The target is the DRBM domain of ribonuclease 3 from Rhizobium etli.

Target sequence: DAKTELQEWSHAKFGVTPLYRVDERSGPDHDPRFKVTVEVAGIKPETGVERSKRAAEQVAATKMLEREGI

Starting binder: QSLIERETQATANYVKYLREQVEKLKAGKWGKGTEAERREDLKESLEYTKELAERVLRRAEEAGAEEAVKTLKELIRQAEELLKEL

Structure prediction before any mutation:
């Protein structure tokens, strides 16, 4: 999955682990939205928004992988 | 290792990586997507890295971290040269 691929890339290229932070949680408890940012030290971050933290993390990781041509 | 030192090293690692990616673009080896998309992504990453390095540089100057200042100035110059190649 995208988070695993990003971790492997980040480790191989920079010797670091991606960090995910929840920027925002919104919506009602039964239909939440999570905005998550992924950071790899020193590089431009990416953001994902989804109905769960895990899904938002996967979107953020996917965006970063696509940006980096992986 | 101080925070400034860690940020300086992270910037150096990323500039080195981006230089490698610019060379791949010029050699027709950019991987996924179109050349135009890859070029634009590299420009954005270099601009981000330059701006970050400039912020770290100001803090390094305030702290008197002379070696970090020298390194960051060189990294900024390198990022600017890479941007000219794109």
């Amino acid at each position: 999955d995208a988070k695993t691929e990003l971790q492997e890339w980040s480790h191989a290229k920079f010797g670091v682990t991606p960090l995910y932070r929840v920027d925002e949680r919104s919506g009602p408890d039964h239909d939440p939205r999570f905005k998550v940012t992924v950071e790899v030290a020193g590089i431009k971050p990416e953001t994902g928004v989804e109905r769960s933290k895990r899904a938002a993390e996967q979107v953020a990781a996917t965006k970063m992988l696509e940006r980096e041509g992986i | 290792q101080s925070l400034i030192e860690r940020e300086t090293q992270a910037t150096a690692n990323y500039v080195k990586y981006l230089r490698e990616q610019v060379e791949k673009l010029k050699a027709g080896k950019w991987g996924k997507g179109t050349e135009a998309e890859r070029r634009e992504d590299l420009k954005e990453s270099l601009e981000y890295t330059k701006e970050l390095a400039e912020r770290v540089l100001r803090r390094a100057e305030e702290a008197g971290a002379e070696e970090a200042v020298k390194t960051l100035k060189e990294l900024i110059r390198q990022a600017e040269e890479l941007l000219k190649e794109l």

All structures and binding changes here come from a computational model that assesses predicted interfaces, not from measurement.

## Variant 1

What happens when the binder's second helix takes R38->Y and E44->D together?

Prediction: The variant ranks lower than the starting binder, which remains the parent sequence. In the parent, R38 hydrogen-bonds to the backbone of target R67 and E68, and E44 forms a salt bridge with target K44. The mutations may disrupt these links, but the model cannot place the variant reliably, and neither can be blamed alone.

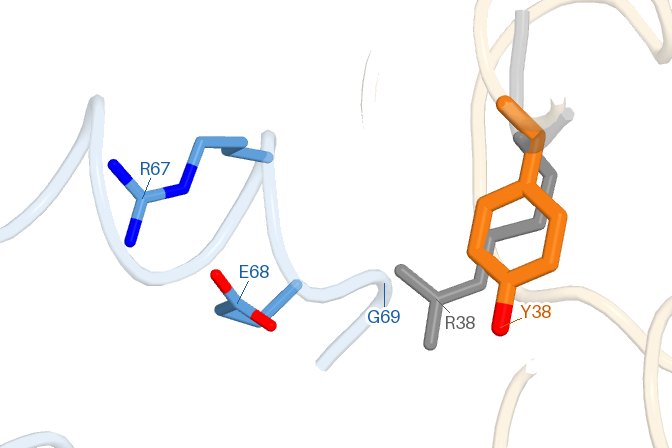
R38->Y near target R67, E68 and G69, with the old side chain in gray, the new one in orange and target residues in blue. Here and below, any dashes link polar atoms that lie close in one sampled model; a bond that most other predictions lack is treated as absent in the text.

## Variant 2

How does Q21->R, in the binder's first helix, fare?

Prediction: It is predicted to bind far more tightly. Q21 has no lasting contact with the target. R21 lies against target E68, forms a salt bridge with it and hydrogen-bonds to the backbone of R67 and E68. A long, positive side chain appears to suit this acidic helix end, outweighing the loss of binder R38's bond to target R67. The mutation joins the parent sequence.

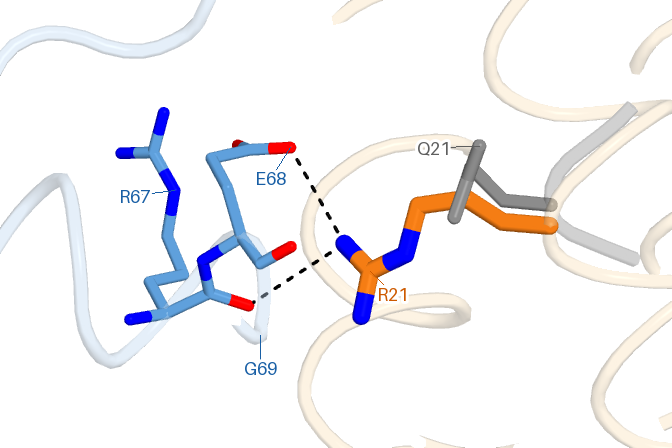
Q21->R beside target R67, E68 and G69.

## Variant 3

What does a larger ring, Y14->W, do in the binder's first helix?

Prediction: The calculation strongly disfavors it. Y14 touches target F14 and I43 and hydrogen-bonds to E68. W14 spreads farther, onto target W9, V40, A41 and G42, and bonds to the A41 backbone instead of E68. Binder E20 gains a salt bridge to target K13, but binder Y17 loses its bond to the E68 backbone. Despite the wider contact, the bulky ring may upset the fit around target E68.

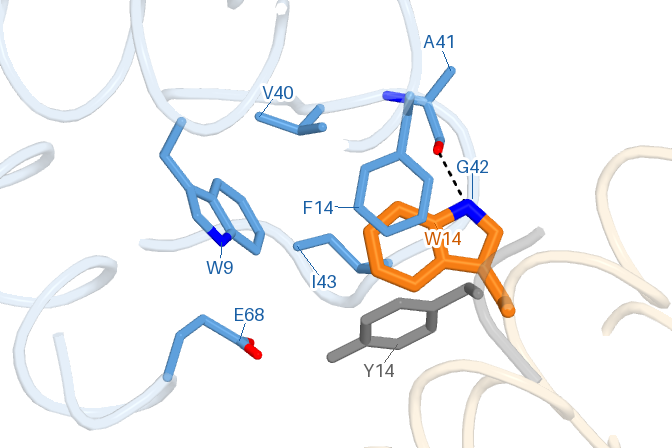
Y14->W among target W9, F14, V40 to I43 and E68.

## Variant 4

What follows from Y17->K, a turn farther along that helix?

Prediction: By the model, this variant is much less likely to bind. Binder Y17 rests against target W9, K13 and F14 and hydrogen-bonds to both the side chain and the backbone of E68. No dependable complex emerges for lysine, which probably cannot replace a flat ring on this largely aromatic patch.

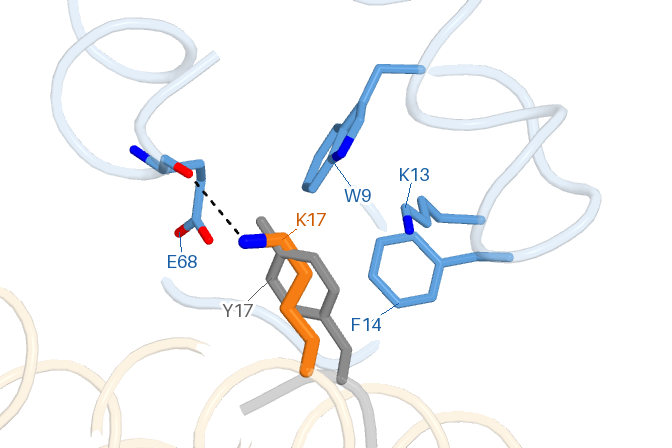
Y17->K with target W9, K13, F14 and E68.

## Variant 5

How do G31->S, in a binder loop, and Y48->F, in the second helix, work together?

Prediction: The pair is predicted to bind worse and is dropped. G31 only grazes target G69, whereas S31 hydrogen-bonds to its backbone. F48 covers target I43, K44 and P45 just as Y48 does. These contacts do not explain the decline or show which mutation causes it.

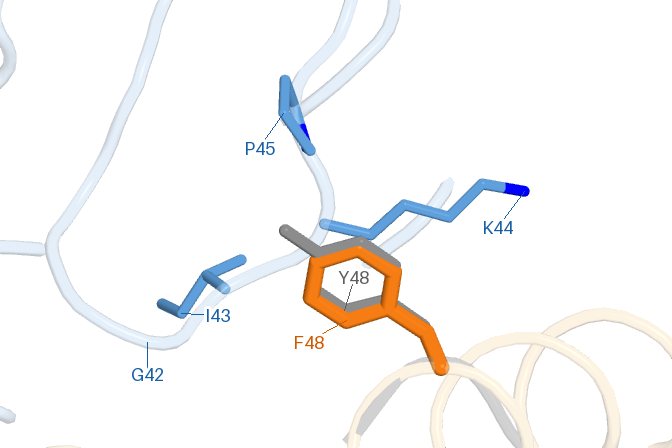
Y48->F alongside target G42, I43, K44 and P45.

## Variant 6

What if Y17->G removes a side chain from the binder's first helix?

Prediction: The variant ranks far lower. Its position on the target is uncertain, but glycine has no ring to lay against target W9, K13 and F14 and no hydroxyl to offer E68. Its flexibility may also weaken the helix.

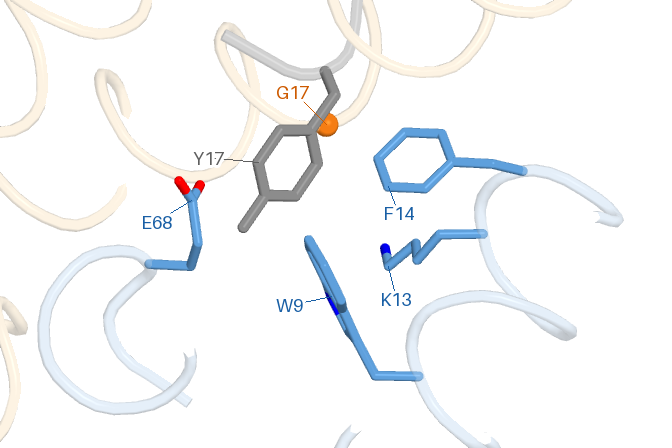
Y17->G near target W9, K13, F14 and E68.

## Variant 7

What comes of pairing Y14->V in the binder's first helix with K43->R in its second?

Prediction: The calculation favors the pair, and both enter the parent sequence. V14 touches target F14 and G42, giving up tyrosine's contacts with I43 and E68. Binder position 43 makes no steady contact before or after.

The binder also shifts. Its Y17 now packs against target I43 and E68, and its D41 gains a salt bridge to target K44. In exchange, Y17 loses its bond to the E68 backbone, binder K32 leaves target I70, and binder Y48 leaves target K44. Compact valine may allow this better seating, though its effect is not separated from that of K43->R.

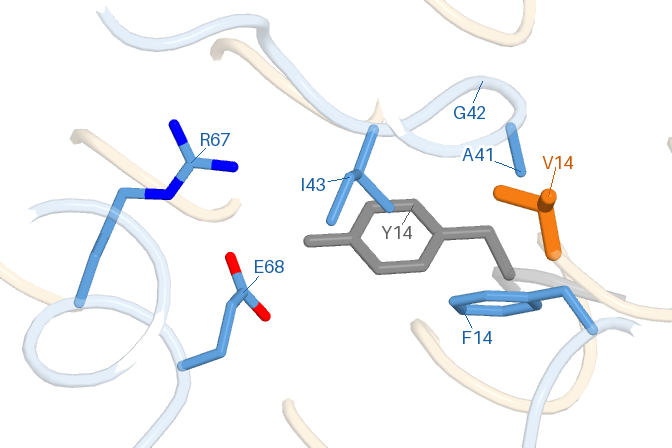
Y14->V with target F14, A41 to I43, R67 and E68.

## Variant 8

How does the binder respond to E20->L in its first helix and E44->Q in its second?

Prediction: It ranks about the same, so the parent sequence stays. E20 only brushes target K13, and L20 makes no stable contact. Q44 still lies against target K44, with a hydrogen bond replacing the salt bridge. A neutral polar partner may therefore be enough here, unless the two mutations offset each other.

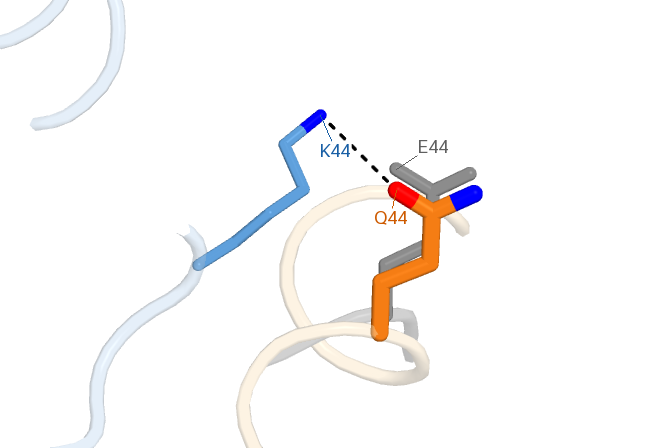
E44->Q next to target K44.

## Variant 9

What is the effect of V14->M in the binder's first helix?

Prediction: The variant is predicted to bind much more weakly. M14 keeps valine's contacts with target F14 and G42 and adds A41 and I43. Binder T49 gains a hydrogen bond to the target G42 backbone, while binder S45 loses its packing against target I43. As with tryptophan, reaching farther over this target loop may disturb how neighboring residues sit.

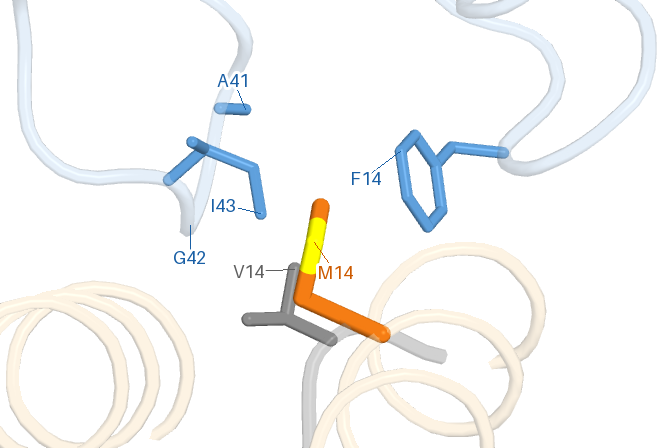
V14->M beside target F14, A41, G42 and I43.

## Variant 10

What happens with R21->Q in the binder's first helix plus S45->R in its second?

Prediction: The model finds binding far less likely and gives no trustworthy arrangement. In the parent, R21 pairs with target E68, while S45 sits against target I43 and hydrogen-bonds to the K44 backbone. Restoring glutamine presumably surrenders the earlier gain. Arginine may also crowd the serine's site, but its share is unknown.

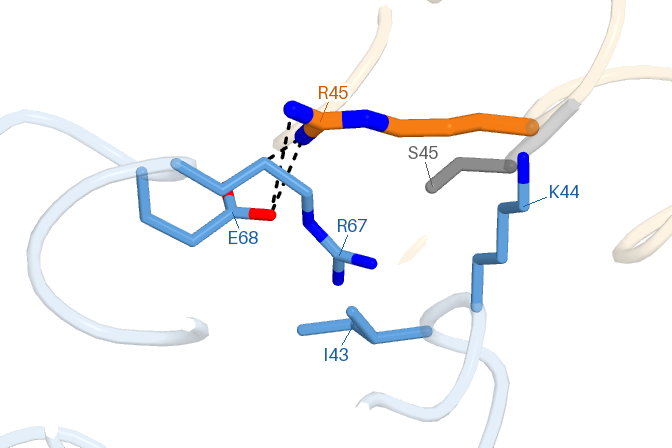
S45->R with target I43, K44, R67 and E68.

## Variant 11

How does S45->P alone, in the binder's second helix, compare?

Prediction: It ranks far below the parent sequence, with no reliable placement on the target. Proline lacks the hydroxyl that serine can offer the target K44 backbone. It also tends to kink helices, so it may distort the stretch facing target I43.

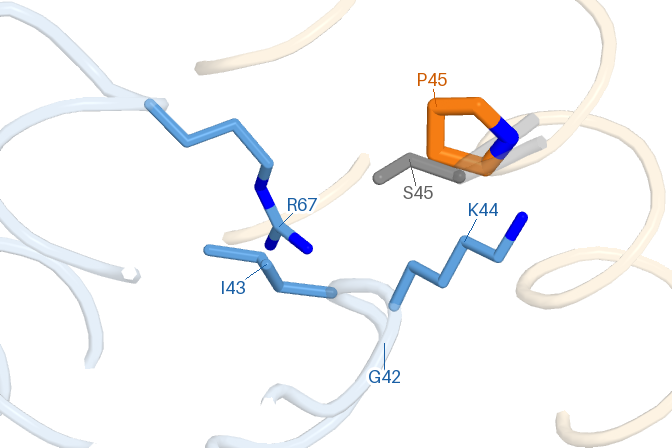
S45->P near target G42, I43, K44 and R67.

## Variant 12

What does Y48->K do in the binder's second helix?

Prediction: The calculation strongly favors it, and it is carried into the parent sequence. K48 keeps tyrosine's contacts with target G42 and P45, lets go of I43 and forms a salt bridge with E39. Binder D41 now packs against target K44, and binder T49 bonds to the backbone of target G42, which binder V14 no longer touches. The gain could come from the new charge pair or from clearing a bulky ring away from the target loop.

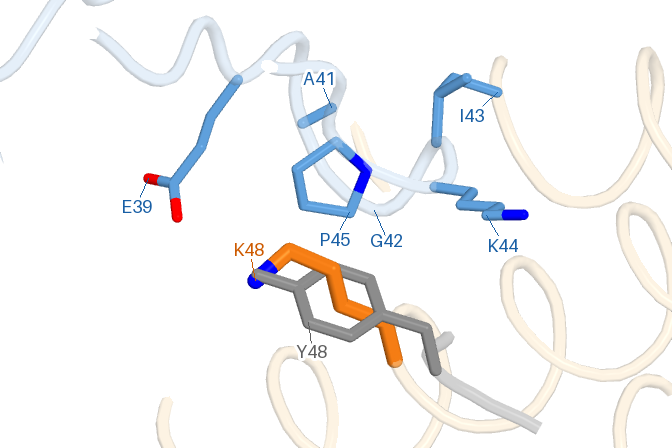
Y48->K with target E39 and A41 to P45.

## Variant 13

What if the same binder position takes K48->L?

Prediction: The variant is predicted to bind about equally well, and the parent sequence keeps K48. Leucine retains the contacts with target G42 and P45 but cannot form the salt bridge to E39. This suggests that the bridge is dispensable, and that lysine's advantage over tyrosine owes more to a slimmer, nonaromatic shape.

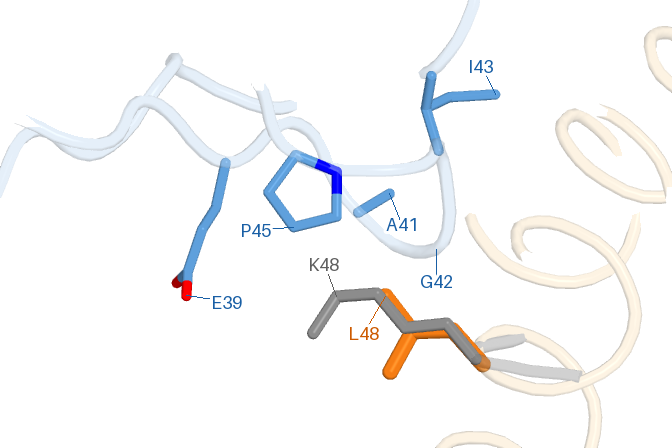
K48->L beside target E39, A41 to I43 and P45.

## Variant 14

How do E20->I in the binder's first helix and D41->E in its second fare together?

Prediction: They are disfavored by the calculation. I20 loses glutamate's faint touch on target K13. E41 lies against target K44 and R67, as D41 does, but lacks the salt bridge to K44. The longer acid may misplace its charge, although a cost from isoleucine cannot be excluded.

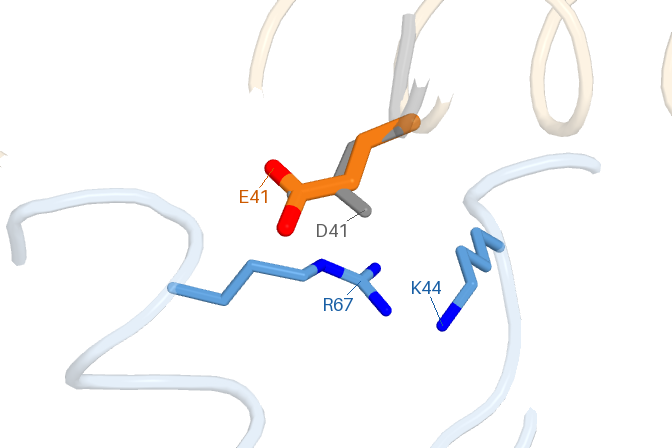
D41->E with target K44 and R67.

## Variant 15

What does an added methyl group, S45->T, mean for the binder's second helix?

Prediction: The variant is predicted to bind far worse. T45 still touches target I43 but loses the hydrogen bond to the K44 backbone. Along the same helix, D41 and E44 stop packing against target R67 and K44 respectively, and K48 loses its bridge to target E39. New contacts from binder E20, R21 and K32 to target K13, R67 and E66 do not compensate. The site seems too tight for a branched side chain.

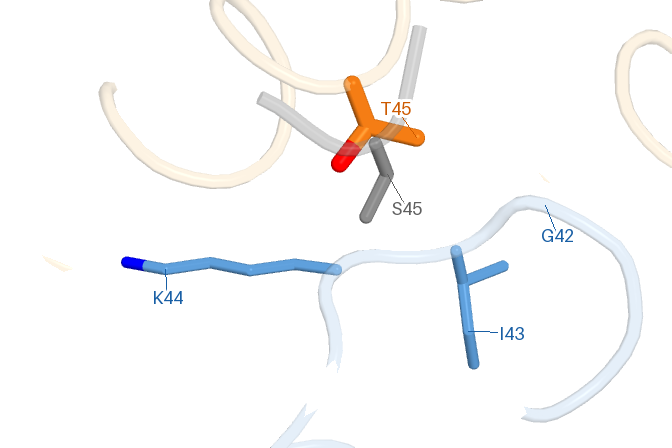
S45->T alongside target G42, I43 and K44.

## Variant 16

What results from Y17->R in the binder's first helix?

Prediction: It ranks far lower, and the model settles on no clear complex. Y17 contacts target W9, K13, F14 and I43 while hydrogen-bonding to E68. Arginine could in principle pair with E68 but, like lysine and glycine, probably cannot reproduce the ring's packing.

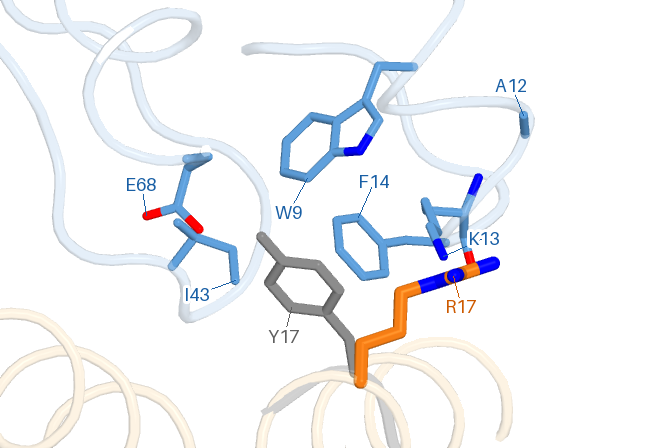
Y17->R, laid onto the parent's pose, with target W9, A12, K13, F14, I43 and E68.

## What does this target want from a binder?

The best design carries Y14->V, Q21->R, K43->R and Y48->K. It is predicted to bind far better than the starting binder, and its interface is modelled with confidence.

Final binder: QSLIERETQATANVVKYLRERVEKLKAGKWGKGTEAERREDLRESLEKTKELAERVLRRAEEAGAEEAVKTLKELIRQAEELLKEL

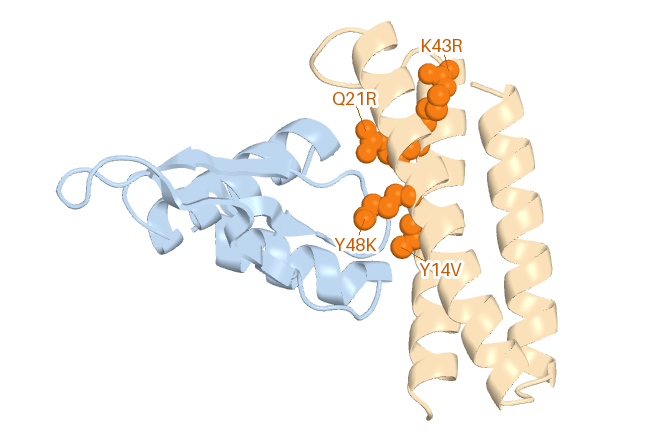
The whole final complex, with the target in pale blue, the binder in pale orange and side chains that differ from the start as orange spheres.

On the binder's first helix, the predictions favor tyrosine at 17, covering target W9, K13, F14 and I43 and bonding to E68, and arginine at 21, pairing with that same E68. Position 14, against target F14, appears to prefer a compact side chain, though valine is seen only together with K43->R.

On the second helix, they favor a small serine at 45 that bonds to the target K44 backbone, and a nonaromatic chain, lysine or leucine, at 48 against target G42 and P45. Binder D41 and E44 complement the charge of target K44, although glutamine seems tolerated at 44. Binder N13, T49 and L52 also touch the target, but their preferences are untested.

The predictions disfavor lysine, arginine or glycine at binder position 17, tryptophan or methionine at 14, and proline or threonine at 45. Along the target loop from A41 to P45, fit appears to matter more than added contact.